# Editing a nanobody against an ImmA/IrrE family metallo-endopeptidase

The target is an ImmA/IrrE family metallo-endopeptidase from an unclassified Bifidobacterium.

Target sequence: MNTDLELFARNWAKVYVLPMEDGFKGAYDIERDAIYLSDRLTDVQHKCVLAHELSHARHGDCGCRNGHDAAELRADIEAARMLIDQADYMNAERCCDNPSWIASELGVTPDLILAYRCWLHDTIPNFYQNNLVD

Starting nanobody: QVQLQESGGGLVQAGGSLRLSCAASGTSISRYITGWYRQAPGKEREFVATIAGGFVAPYADSVKGRFTISRDNAKNTVYLQMNSLKPEDTAVYYCAVFSIGSDRKSYWGQGTQVTVSS

Every structure and every effect on binding described here is a computed prediction, not a measurement.

## CDR3 and the target's D43 and D4

Problem: The starting nanobody, numbered sequentially along its chain, is the first baseline. What does S102->P in CDR3 do?

Solution: The modelled interface is essentially unchanged, and the baseline stays. Serine hydrogen-bonds to target D43, while proline rests against it. The new contact may offset the lost bond.

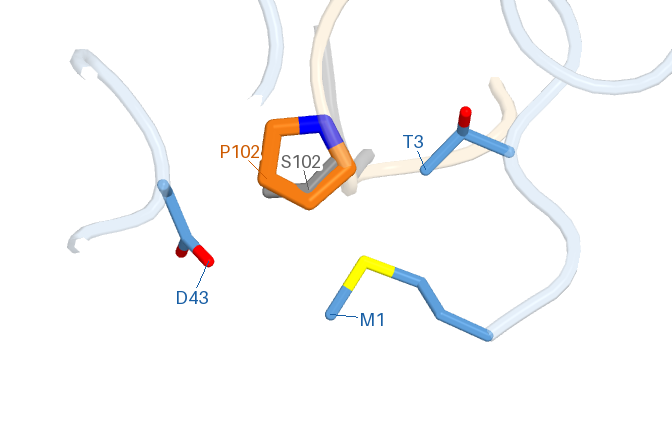
S102->P near target M1, T3 and D43, with the old side chain gray, the new one orange and target residues blue. In every panel, a dashed line is a polar contact in that particular model; only those that persist from model to model count as bonds in the text.

Problem: How does F98->V, also in CDR3, fare?

Solution: This mutant is expected to be a far weaker binder. Binder F98 lies against target D4, and with valine the nanobody has no reliable placement. The shorter side chain probably leaves a gap where the ring sits.

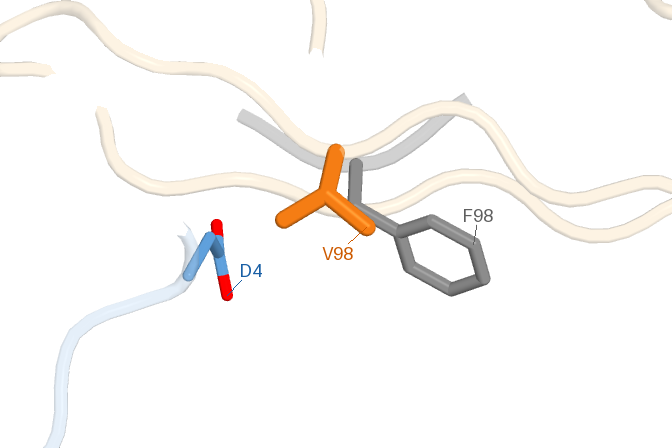
F98->V beside target D4.

## Around the target's N-terminal region

Problem: What follows from I51->Y in CDR2?

Solution: The modelled interface deteriorates. Binder I51 only grazes target F8, so contacts do little to explain why the mutant's pose becomes uncertain. A bulky ring might disturb the loop itself.

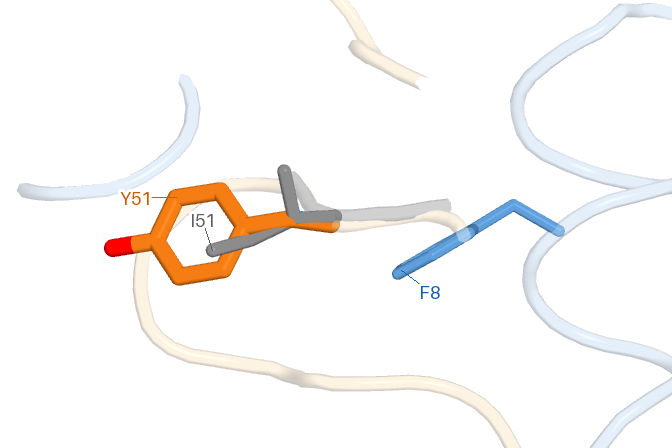
I51->Y beside target F8.

Problem: How does R104->L in CDR3 compare with the baseline?

Solution: A much weaker binder is expected. Binder R104 forms a salt bridge with target D4 and a hydrogen bond to the backbone of target N2. Leucine's side chain can supply neither, which may explain why no dependable pose emerges.

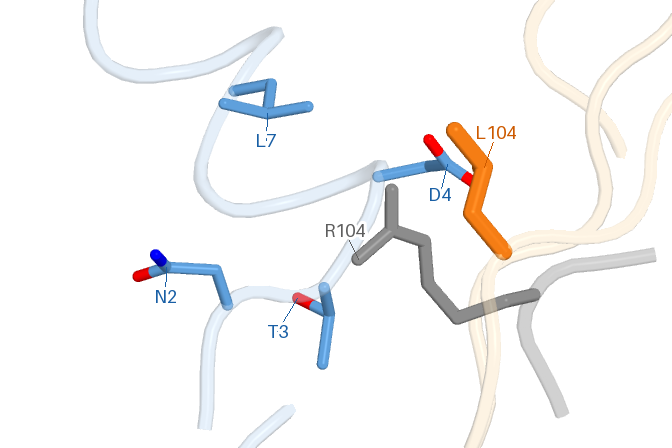
R104->L laid onto the baseline's pose, with target N2, T3, D4 and L7.

Problem: What happens with A52->I in CDR2?

Solution: The modelled interface deteriorates sharply. The methyl group of binder A52 sits against target F8, whereas the mutant cannot be placed with confidence. A branched isoleucine probably needs more room than this spot offers.

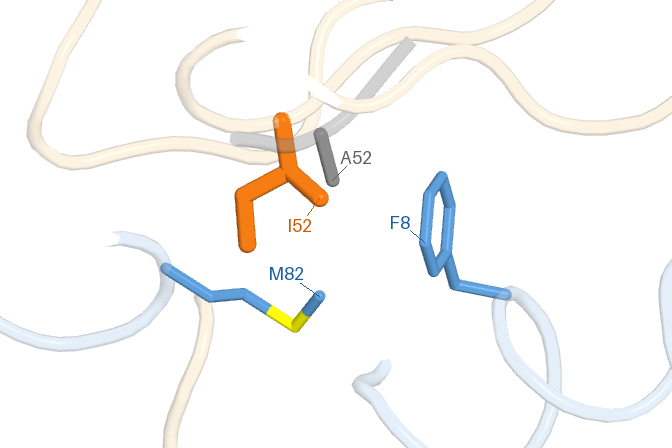
A52->I with target F8 and M82.

Problem: What is the effect of F55->Y, which adds a hydroxyl in CDR2?

Solution: The mutant is expected to bind more weakly. Binder F55 nestles among target F8, W12, L54, S55, R58, E78 and M82, all on helices. With tyrosine the pose is uncertain. Burying a hydroxyl is costly without a well-placed partner, and this pocket may offer none.

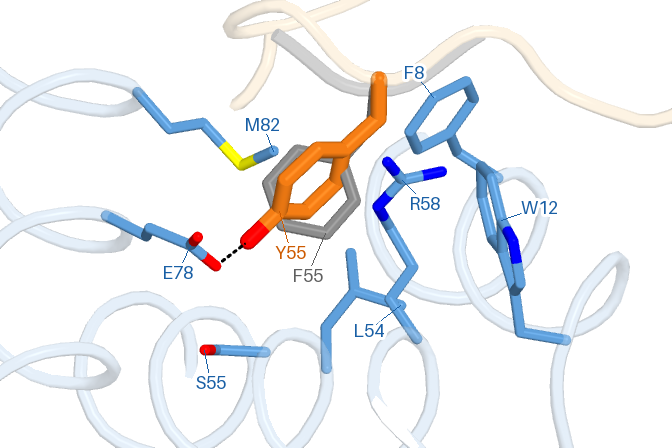
F55->Y among target F8, W12, L54, S55, R58, E78 and M82.

## The target's stretch around M82 and D85

Problem: Turning to CDR1, what does S28->R do?

Solution: The modelled interface improves, and this mutant becomes the baseline. Serine hydrogen-bonds to D85 in a target loop. Arginine makes a salt bridge with that aspartate and lies against both it and target A87. A long, positive side chain seems to suit this acidic patch, where binder R31 already pairs with target D88.

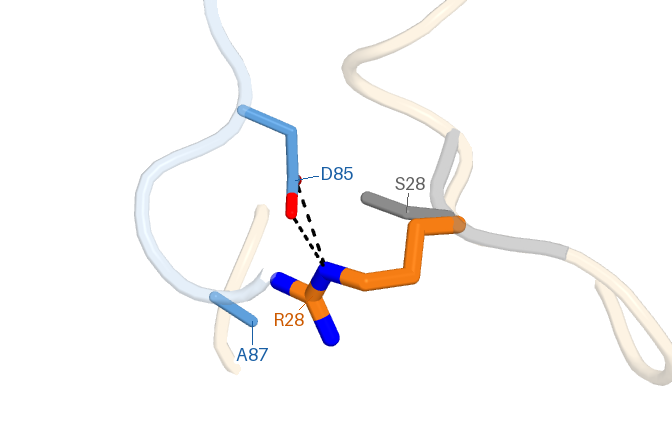
S28->R with target D85 and A87.

Problem: With binder R28 in place, how does nearby S30->D fare?

Solution: Far weaker binding is expected. Binder S30 hydrogen-bonds to target D85, and the mutant finds no convincing pose. Replacing a hydrogen-bond donor with a carboxylate likely sets two negative charges against each other.

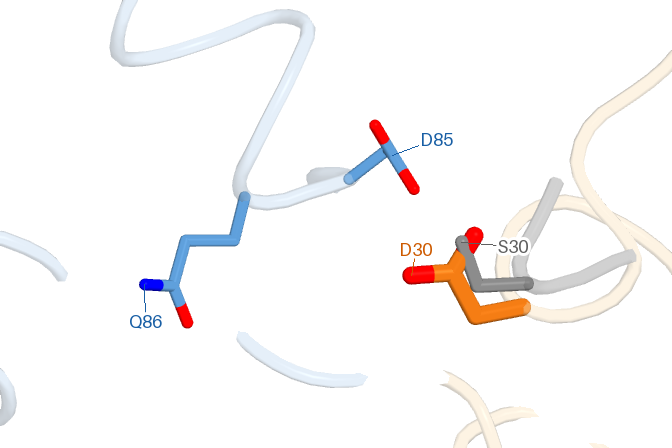
S30->D laid onto the baseline's pose, with target D85 and Q86.

Problem: What comes of G53->D in CDR2?

Solution: The modelled interface deteriorates greatly. Binder G53 makes only glancing contact with target M82, and the mutant's placement is unreliable, so the cause is unclear. Aspartate may crowd the nonpolar methionine, or the loop may need glycine's backbone freedom.

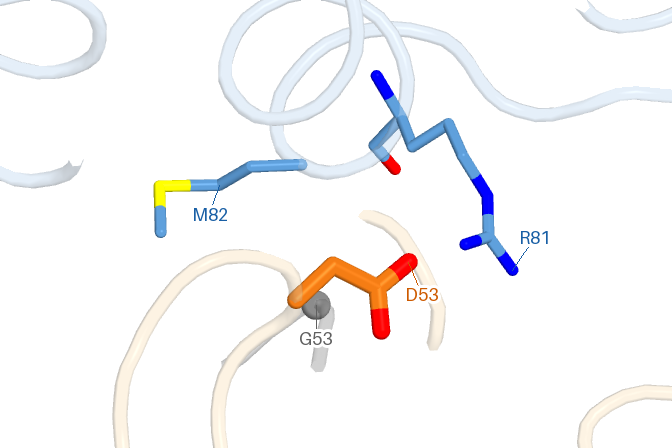
G53->D laid onto the baseline's pose, with target R81 and M82.

## The middle of CDR3

Problem: How does the interface respond to binder edit I100->Y?

Solution: The mutant is expected to be a far stronger binder and becomes the baseline, retaining R28. Isoleucine touches target L5 and L83. Tyrosine keeps both contacts, reaches target M82 and hydrogen-bonds to its backbone. The ring apparently preserves the hydrophobic fit while delivering its hydroxyl to a polar partner. Binder R104 also gains packing against target N2 and T3, which may contribute.

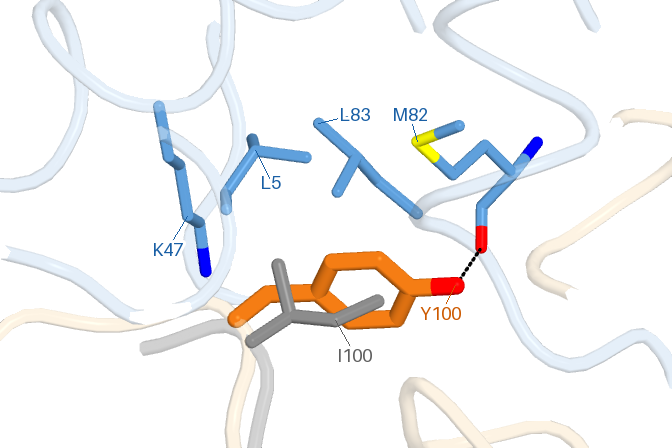
I100->Y with target L5, K47, M82 and L83.

Problem: What does S102->P do now that the binder carries Y100?

Solution: Again the modelled interface holds about level, so serine stays. Binder S102 now both touches and hydrogen-bonds to target D43. Proline gives up the bond but contacts target M1 as well as D43, apparently an even trade.

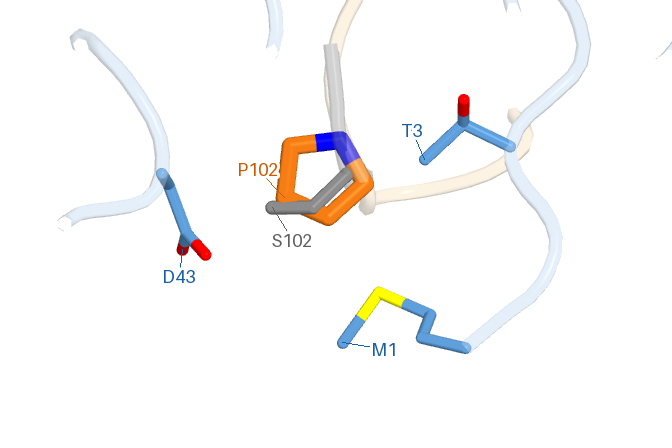
S102->P with target M1, T3 and D43.

Problem: And what about Y100->W in the same loop?

Solution: Here the modelled interface deteriorates severely. Binder Y100 fits against target L5, M82 and L83, but tryptophan yields no trustworthy pose. Since the smaller isoleucine is accommodated without a hydrogen bond, losing the bond to target M82 is unlikely to be the whole story. The fused rings are probably too wide.

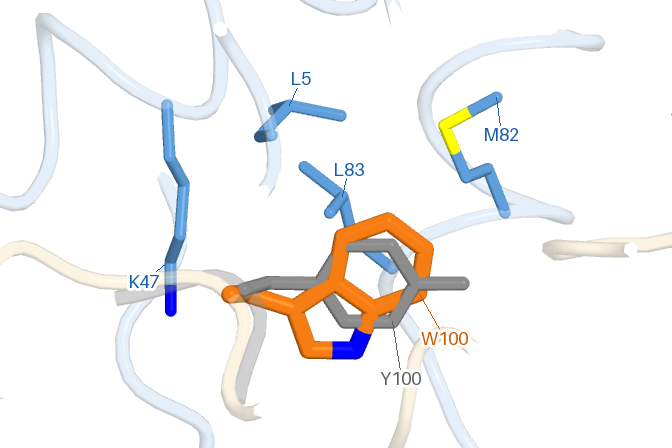
Y100->W with target L5, K47, M82 and L83.

## CDR2 and the target's helices

Problem: What results from binder edit G54->D?

Solution: A stronger binder is expected, and D54 joins R28 and Y100 in the baseline. Binder G54 makes a backbone hydrogen bond to target R58. Aspartate keeps it and adds a salt bridge to target R81, so matching the local positive charge plausibly accounts for the gain. Elsewhere, binder A52 picks up contact with target M82, and binder S102 with target M1.

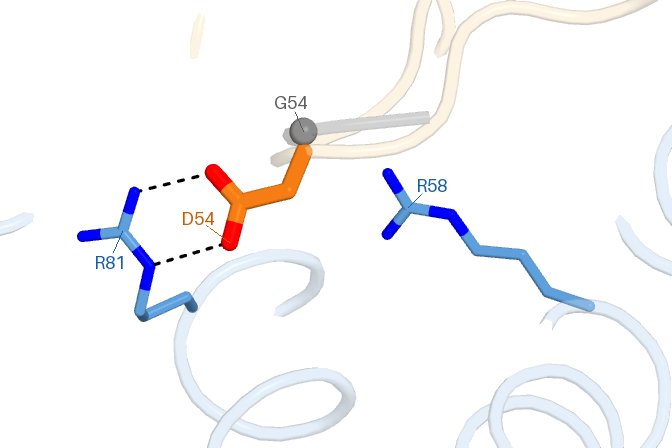
G54->D with target R58 and R81.

Problem: How does T50->R in CDR2 compare with this baseline?

Solution: The modelled interface deteriorates by a wide margin. Binder T50 rests on target F8, while the mutant's pose is unresolved. Arginine is probably too long for the space beside that ring, and its charge would be costly to bury.

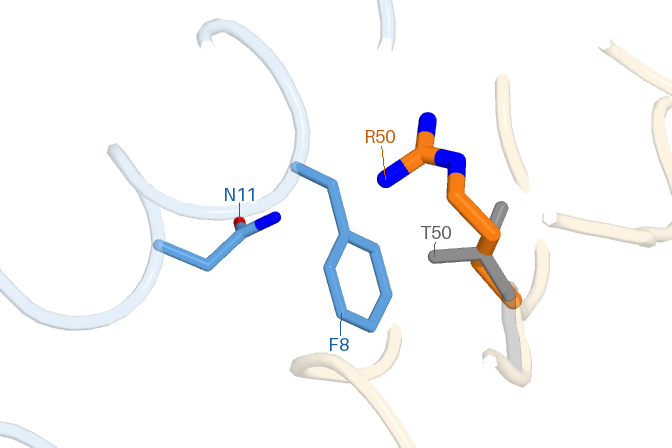
T50->R laid onto the baseline's pose, with target F8 and N11.

## CDR3 and the target's N-terminal tip

Problem: What does R104->L do in a binder carrying R28, D54 and Y100?

Solution: Expected binding is about the same, and the baseline keeps arginine. In this design, binder R104 only brushes target N2 and D4, and leucine settles against target M1. The same edit is very damaging in the starting model, where arginine holds a salt bridge and a hydrogen bond. With those absent and other contacts added, there is presumably less to lose.

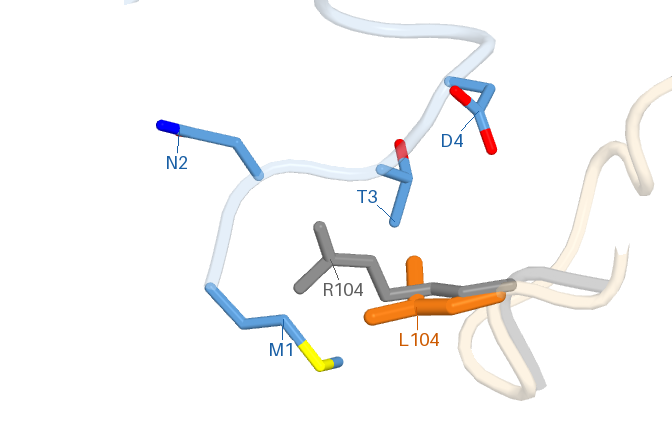
R104->L with target M1, N2, T3 and D4.

## The whole interface

The best design carries S28->R/G54->D/I100->Y. It is expected to be a far stronger binder than the starting nanobody, and its interface is predicted with confidence.

Final nanobody: QVQLQESGGGLVQAGGSLRLSCAASGTRISRYITGWYRQAPGKEREFVATIAGDFVAPYADSVKGRFTISRDNAKNTVYLQMNSLKPEDTAVYYCAVFSYGSDRKSYWGQGTQVTVSS

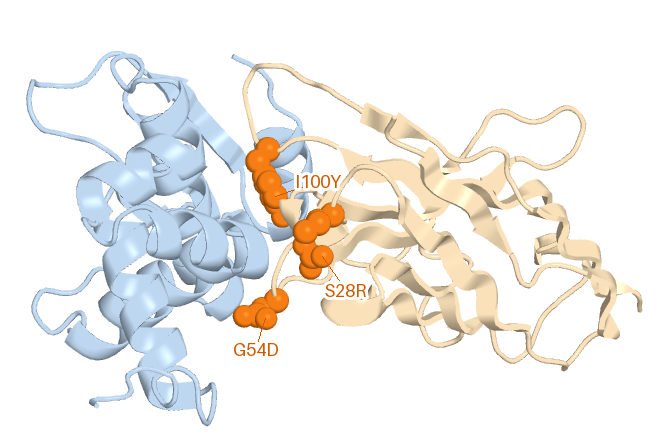
The final complex, with the target pale blue, the binder pale orange and the side chains from S28->R/G54->D/I100->Y as orange spheres.

The predictions favor a core of well-fitted aromatic rings: binder F55 in the pocket that includes target F8, W12 and M82, binder F98 against target D4, and binder Y100 on target L5 and L83, hydrogen-bonded to the backbone of target M82. Around target F8 and M82 they favor small residues, namely binder T50, A52 and G53. Binder I33, A57 and P58 add packing along the target's first helix, though no mutant tests them.

Around that core, the predictions favor complementary polar groups. Binder R28, S30 and R31 meet the acidic target D85 and D88, and binder D54 meets the basic target R81. Binder position 102 accepts serine or proline, while position 104 tolerates leucine in the final design but not in the starting one.

On the binder, the predictions argue against added bulk at positions 50 to 53, a negative charge at 30, a hydroxyl on the ring at 55, a side chain as short as valine at 98, and a ring system as wide as tryptophan's at 100.